The target was a chloroplastic-like pentatricopeptide repeat-containing protein from Salvia divinorum.

Target sequence: MANKGCLPDVVTYTVLIAALCEEGRMGEAKDMMTQMANKGCLPNSVTYNVFVQGLLKRNKTDDAILLLKEMDARGGCTLNATTILMLSEPLRREGKDSVIFDVVIKLLPKKV

Starting nanobody, numbered sequentially along the chain: EVQLVESGGGLVQAGGSLRLSCVASGILIGGSLMAWYRQPPGNERDWVATIGDSGTKYADSVKGRFTVSRDNAKNTLYLQMNSLEPEDTATYYCWDIERDIWGQGTLVTVSS

The predicted pose of the binder on its target:
Amino acid sequence: MANKGCLPDVVTYTVLIAALCEEGRMGEAKDMMTQMANKGCLPNSVTYNVFVQGLLKRNKTDDAILLLKEMDARGGCTLNATTILMLSEPLRREGKDSVIFDVVIKLLPKKV
Amino acid sequence: EVQLVESGGGLVQAGGSLRLSCVASGILIGGSLMAWYRQPPGNERDWVATIGDSGTKYADSVKGRFTVSRDNAKNTLYLQMNSLEPEDTATYYCWDIERDIWGQGTLVTVSS
Repeated sequence: MANKGCLPDVVTYTVLIAALCEEGRMGEAKDMMTQMANKGCLPNSVTYNVFVQGLLKRNKTDDAILLLKEMDARGGCTLNATTILMLSEPLRREGKDSVIFDVVIKLLPKKV
Repeated sequence: EVQLVESGGGLVQAGGSLRLSCVASGILIGGSLMAWYRQPPGNERDWVATIGDSGTKYADSVKGRFTVSRDNAKNTLYLQMNSLEPEDTATYYCWDIERDIWGQGTLVTVSS
């Protein structure tokens, strides 16, 4: 929904998603993100960056890439530098530099 | 300390060429995702080009005219700018995306 004035707001959902990620409850975090969107409270860049970072901290790199594809398909959200660094390290170890490049190009802010 | 320093800007007539340099110190830029942005007077910084180990990508407005490259032995990022137009007038910044480090910028002025 238009996030101004809604309860819970985007910040509250984002904090809950982060907490679920810290507890290793990634399926519930994903369900919560779907639920917030269905209620018209649209995930924003912060929401996506928090969830991607949560997945990466748990070595769920493939799941993080899938979430990044969803982020790209929604549009209007960008990665921050912390998330880019966290994504780059495991993908370089796996020899997936082209995946890093493709994702970053799509989600890099075009105006700063 | 860690810094990026751009140089090579100046005044040039439309149709001319310039090569910008971005020299890194305190860090090695090899293997990092690097970008050029430009800030026209009174505007936000607009993305120009990105380079990684897996390739390069350009904004549509500069494609075919600009080439980004780097020389890891000299720890330097380059932007070759050809067929310059007055709309290319801007301060050009290099960015180490993964470390979130920006240079101070170099001014390019293209006169008609």

All structures and binding effects here were predicted by computer, not measured in a laboratory.

## Trial 1: Positions 33 and 34

The first trial made Leu33→Phe and Met34→Val in the binder's CDR1. Leu33 lay against the target's Phe101 and Val104, while Met34 had no consistent partner.

Predicted affinity stood above that of the starting design, and this variant became the parent sequence. Phe33 also reached target Ile100, Val34 stayed clear, and binder Glu98 gained a hydrogen bond to target Ser88. The ring may have filled the hydrophobic patch better, though neither substitution was tested alone.

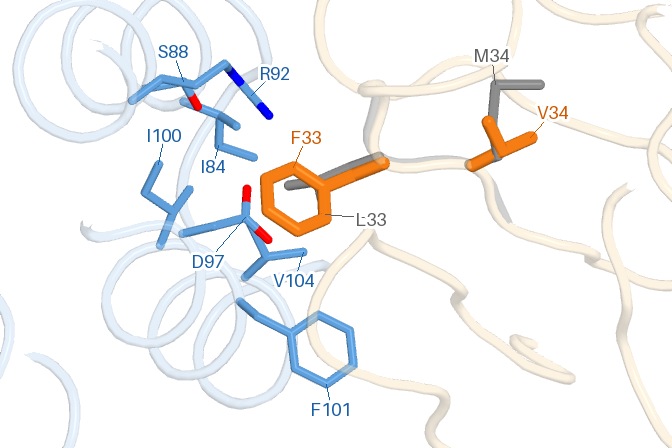
Leu33→Phe and Met34→Val near target Ile100, Phe101 and Val104, with old side chains gray, new ones orange and target residues blue. Only one of the repeated predictions is pictured each time, with dashes for its possible hydrogen bonds; some don't hold up in repeat predictions, and the text doesn't count them.

## Trial 2: Positions 54 and 55

Ser54→Lys and Gly55→Pro altered CDR2. Ser54 hydrogen-bonded to target Asp97 and touched Ser98, and Gly55 grazed target Phe101.

The variant was expected to bind far more weakly than the parent sequence. It had no reliable modelled pose. Lysine may have disrupted the hydrogen bonding, or proline may have distorted the loop.

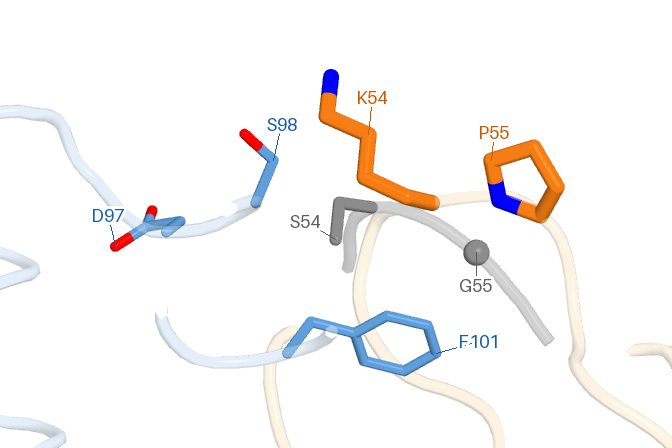
Ser54→Lys and Gly55→Pro beside target Asp97, Ser98 and Phe101.

## Trial 3: Positions 57 and 95

Lys57→Met in CDR2 came with Trp95→Met in CDR3. The old residues rested on the target's Ile105 and Leu108, respectively.

The computed verdict was greatly reduced binding. No dependable complex emerged, so the cost of losing a charge could not be separated from that of losing a broad ring.

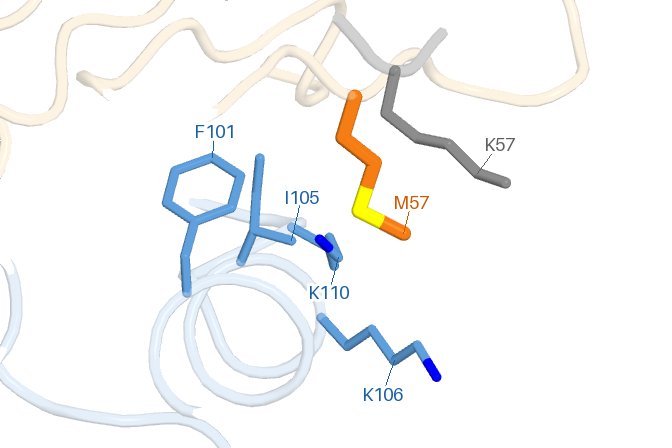
Lys57→Met with target Phe101, Ile105, Lys106 and Lys110.

## Trial 4: Positions 53 and 100

Next came Asp53→Lys in CDR2 and Asp100→Ser in CDR3. Asp53 sat near another negative charge, target Asp97, and Asp100 touched target Ala81.

Predicted binding worsened sharply. Lys53 only brushed target Gly95 and Lys96, and Ser100 skimmed target Leu85. Binder Phe33 and Trp95 lost their contacts with target Ile100 and Leu108. The charge reversal produced no salt bridge, and the lost packing may have outweighed any relief from repulsion.

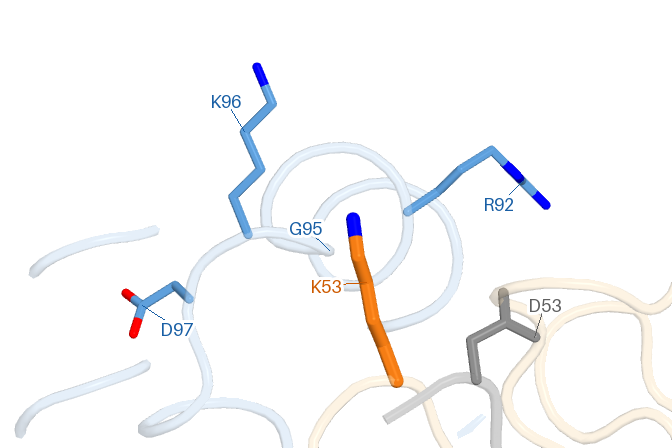
Asp53→Lys with target Arg92, Gly95, Lys96 and Asp97.

## Trial 5: Positions 52 and 98

This trial paired Gly52→Leu in CDR2 with Glu98→Val in CDR3. Gly52 lightly met target Phe101. Glu98 touched target Leu85, hydrogen-bonded to Ser88 and formed a salt bridge with Arg92.

In short, the prediction was much worse, with no trustworthy pose. Valine could make neither of glutamate's polar interactions, a plausible cause, although Leu52 may have contributed.

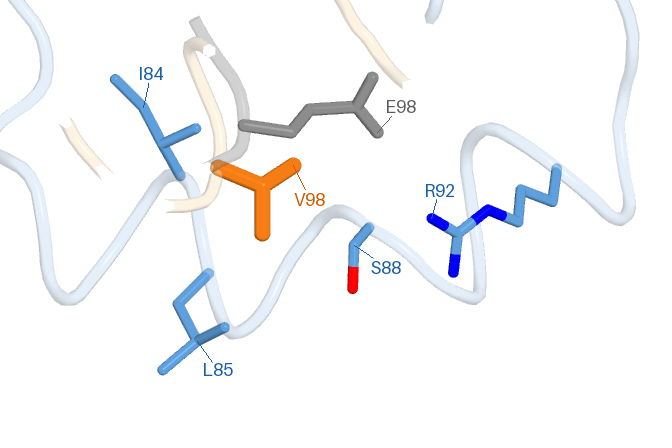
Glu98→Val with target Ile84, Leu85, Ser88 and Arg92.

## Trial 6: Positions 95 and 98

Trp95→Tyr and Glu98→Leu both fell in CDR3, where Trp95 contacted target Leu108 and Glu98 engaged target Leu85, Ser88 and Arg92.

Modelled affinity fell far below that of the parent sequence, and the binder could not be placed with confidence. Both hydrophobic replacements for Glu98 had now fared badly, suggesting that its polar tip mattered, but each had come with a second substitution.

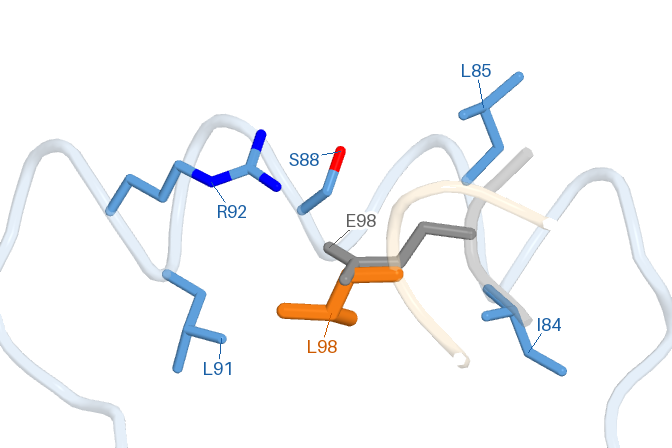
Glu98→Leu with target Ile84, Leu85, Ser88, Leu91 and Arg92.

## Trial 7: Position 50

Thr50→Trp replaced a small CDR2 residue that nestled against target Ile105.

This variant was predicted to bind much more weakly than the parent sequence. No convincing pose was found, perhaps because tryptophan was too large for the space beside the target's helix.

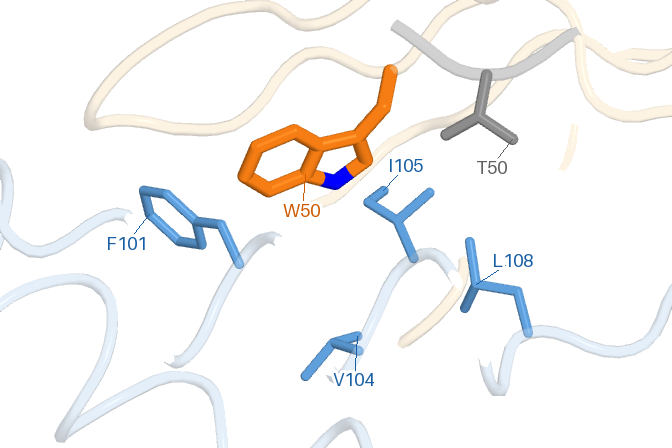
Thr50→Trp with target Phe101, Val104, Ile105 and Leu108.

## Trial 8: Position 97

Ile97→Leu moved a side-chain branch in CDR3, where isoleucine contacted the target's Ile84 and Leu108.

The modelled verdict was reduced binding. Leu97 kept Leu108 but lost Ile84. Binder Trp47 gained target Ile105, while binder Phe33 and Trp95 lost target Ile100 and Leu108. The altered shape apparently loosened the packing in this setting.

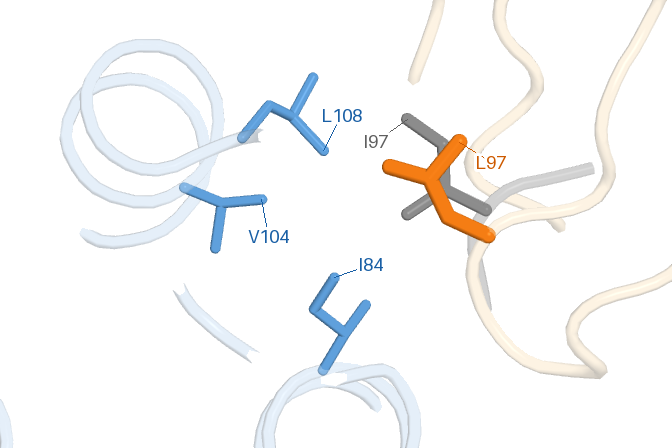
Ile97→Leu with target Ile84, Val104 and Leu108.

## Trial 9: Position 33

Phe33→Glu put an acid in CDR1, in place of the ring lying against target Ile100, Phe101 and Val104.

Computed binding deteriorated greatly, and no credible pose remained. Burying a charge against such nonpolar neighbors was probably too costly.

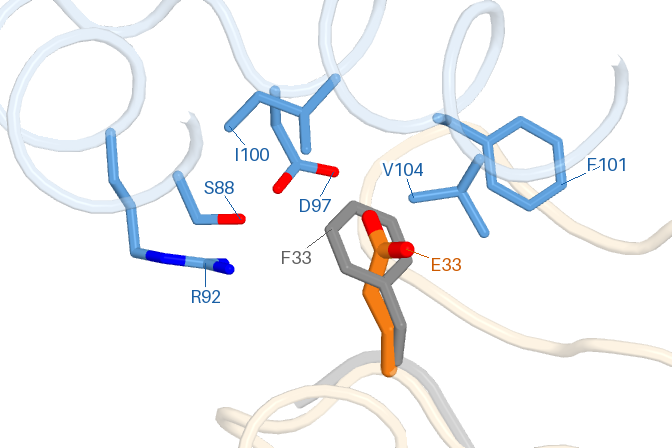
Phe33→Glu, laid onto the earlier design's pose, with target Arg92, Ile100, Phe101 and Val104.

## Trial 10: Positions 52 and 97

Gly52→Phe in CDR2 was combined with Ile97→Leu in CDR3. Gly52 scarcely reached target Phe101, while Ile97 touched target Ile84 and Leu108.

In a word, the prediction was better, and both substitutions entered the parent sequence. Phe52 spread across target Ser88, Leu91, Arg92 and Phe101, and Leu97 held both of isoleucine's partners. Binder Phe33 traded target Ile100 for Ile84 and Leu91, and binder Trp47 gained target Ile105. Binder Asp53 was no longer near target Asp97, though binder Ser54 lost its packing against target Ser98.

Since Ile97→Leu alone had been unfavorable, the gain pointed to Phe52, whose ring probably filled space that glycine left empty.

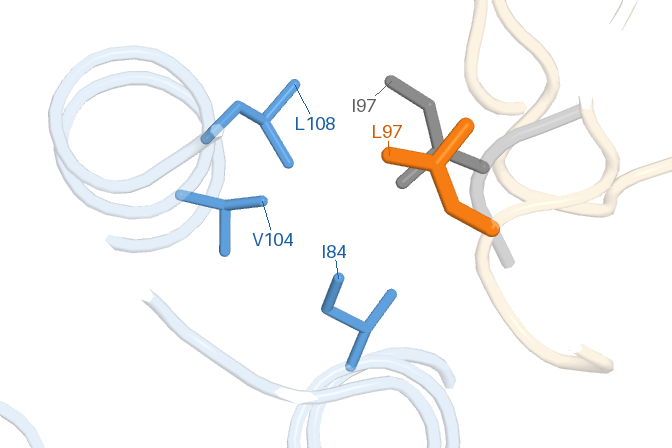
Ile97→Leu among target Ile84, Val104 and Leu108.

## Trial 11: Position 57

Lys57→Met was now tried alone. In the current parent sequence, this CDR2 lysine lay along target Phe101 and Ile105 and formed a salt bridge with target Asp102.

Predicted affinity stood well below that of the parent sequence. Met57 retained only Ile105. Binder Phe33 picked up that residue too, but binder Thr50 lost target Leu108. Lysine seemed to suit this spot by offering both a long nonpolar stem and a charged tip.

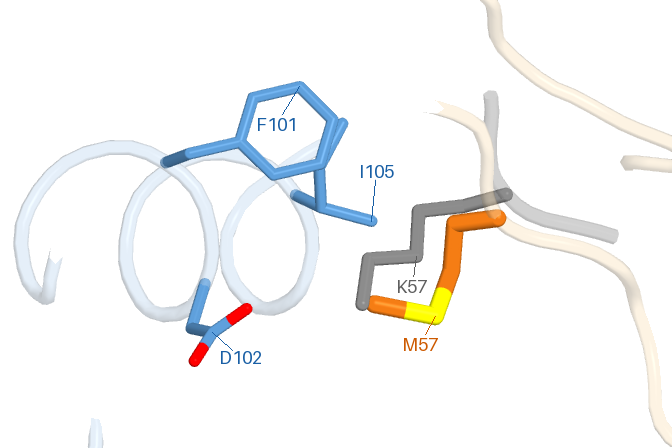
Lys57→Met with target Phe101, Asp102 and Ile105.

## Trial 12: Position 55

Gly55→Arg added a long side chain to CDR2, where glycine made only glancing contact with target Phe101.

The variant was expected to bind more strongly, and it became the parent sequence. Arg55 lay against target Leu91 and Phe101, and binder Trp95 gained target Val112. The benefit likely came from packing, as arginine made no salt bridge. Binder Lys57 even lost its bridge to target Asp102, so that bond was probably not the whole explanation for the previous trial.

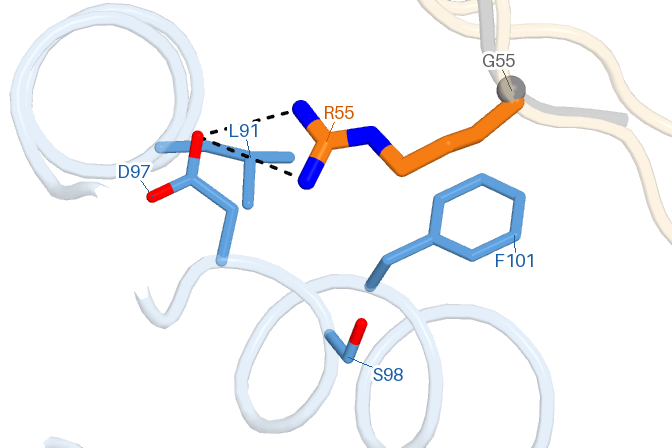
Gly55→Arg with target Leu91, Asp97, Ser98 and Phe101.

## Trial 13: Positions 50 and 52

Thr50→Asn and Phe52→Tyr made CDR2 more polar. Thr50 touched target Ile105 and Leu108, and Phe52 covered target Ser88, Leu91, Arg92 and Phe101.

The predicted verdict was sharply reduced binding. Asn50 kept threonine's partners. Tyr52 hydrogen-bonded to target Arg92 and Asp97 and reached Ile100, but left Ser88 and Leu91. Binder Phe33 gained target Leu108 while losing Ile84, Leu91 and Phe101. The new hydrogen bonds apparently could not offset the disturbed hydrophobic core, though either substitution could have been responsible.

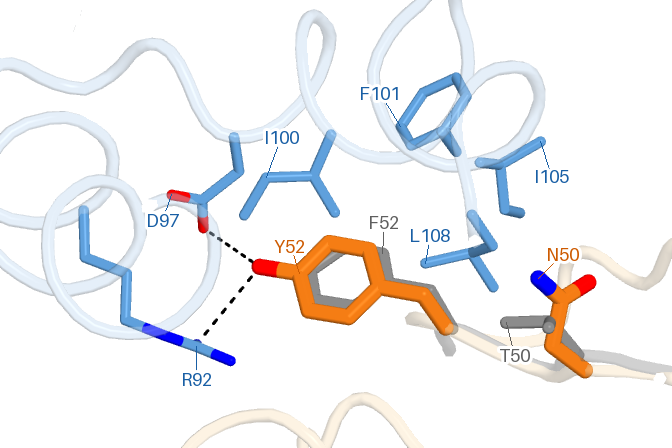
Phe52→Tyr and Thr50→Asn, with the old binder laid onto the new pose, near target Arg92, Asp97, Phe101, Ile105 and Leu108.

## Trial 14: Positions 55 and 97

Arg55→Trp and Leu97→Phe introduced rings into CDR2 and CDR3. Arg55 contacted target Leu91 and Phe101, and Leu97 contacted target Ile84 and Leu108.

Modelled binding worsened markedly. Trp55 kept Phe101 but exchanged Leu91 for the target's Gly95, Lys96 and Ser98, while Phe97 had the same partners as leucine. Tryptophan may have been ill suited to that more polar stretch, but the contacts did not settle the cause.

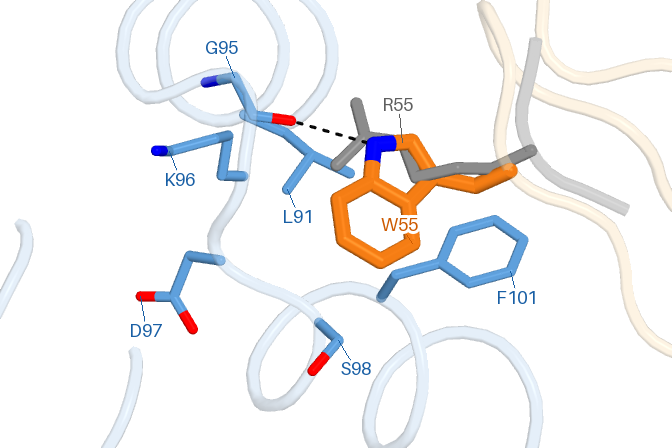
Arg55→Trp with target Leu91, Gly95, Lys96, Ser98 and Phe101.

## Trial 15: Positions 33 and 99

Phe33→Ile in CDR1 accompanied Arg99→Gly in CDR3. Phe33 spanned target Ile84, Leu91, Phe101 and Val104, whereas Arg99 just brushed target Ala81.

Put briefly, the prediction was far worse. Ile33 reached only Leu91, and Gly99 had no lasting contact. Binder Phe52 lost target Ser88, and binder Trp95 lost target Pro109 and Val112. Salt bridges appeared from binder Arg55 and Glu98 to target Glu94 and Arg92, respectively, without rescuing the design. Losing the ring's reach seemed the likelier cause, although glycine may also have loosened CDR3.

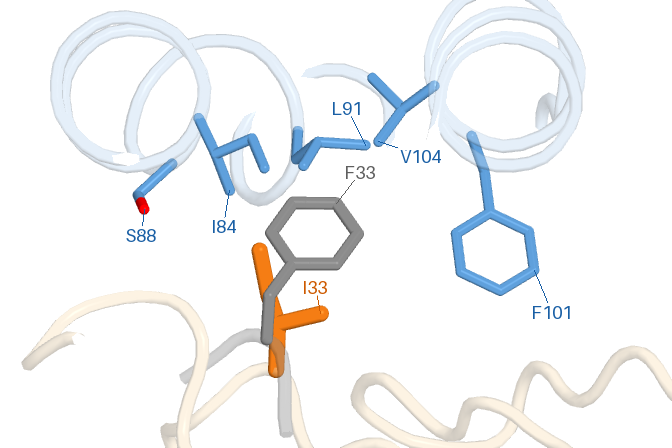
Phe33→Ile with target Ile84, Leu91, Phe101 and Val104.

## Trial 16: Positions 52 and 100

Phe52→Trp in CDR2 was paired with Asp100→Tyr in CDR3. Phe52 sat against target Ser88, Leu91, Arg92 and Phe101, and Asp100 hardly met target Ala81.

Computed affinity stood below that of the parent sequence. Trp52 lost Ser88 and kept the rest, while Tyr100 still only grazed Ala81. The extra bulk gained no new partners, and tryptophan may have fitted less snugly.

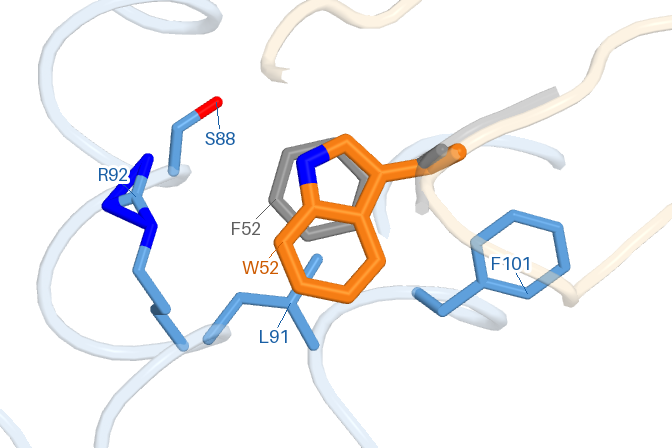
Phe52→Trp with target Ser88, Leu91, Arg92 and Phe101.

## What the target wanted

The best design came from trial 12 and carried Leu33→Phe, Met34→Val, Gly52→Phe, Gly55→Arg and Ile97→Leu. It had a confidently modelled interface and was predicted to bind far better than the starting nanobody.

Final sequence: EVQLVESGGGLVQAGGSLRLSCVASGILIGGSFVAWYRQPPGNERDWVATIFDSRTKYADSVKGRFTVSRDNAKNTLYLQMNSLEPEDTATYYCWDLERDIWGQGTLVTVSS

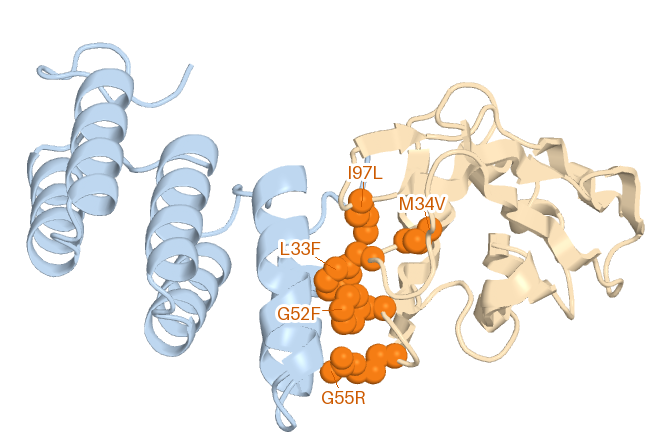
The whole final complex, with the target pale blue, the binder pale orange and side chains differing from the start as orange spheres.

The predictions favored close packing against the target's helical surface around Ile84, Leu91, Phe101, Val104 and Ile105. On the binder, that meant phenylalanine at 33 and 52, a small threonine at 50, and the long side chains of Arg55 and Lys57 against target Phe101. In CDR3, it meant an aliphatic residue at 97 bridging target Ile84 and Leu108, and glutamate at 98 hydrogen-bonding to target Ser88.

The target's tail, from Pro109 to Val112, was held by binder Trp95 and the framework. There, binder Tyr37, Arg45 and Trp47 hydrogen-bonded to the target's backbone, and binder Asp46 paired with target Lys111, though these framework residues were never varied.

The predictions most clearly disfavored an acid at binder position 33, tryptophan at 50 and methionine at 57. Evidence from paired substitutions also cautioned against replacing Trp95 or Glu98, putting tyrosine or tryptophan at 52, and trading hydrophobic packing for extra hydrogen bonds or salt bridges.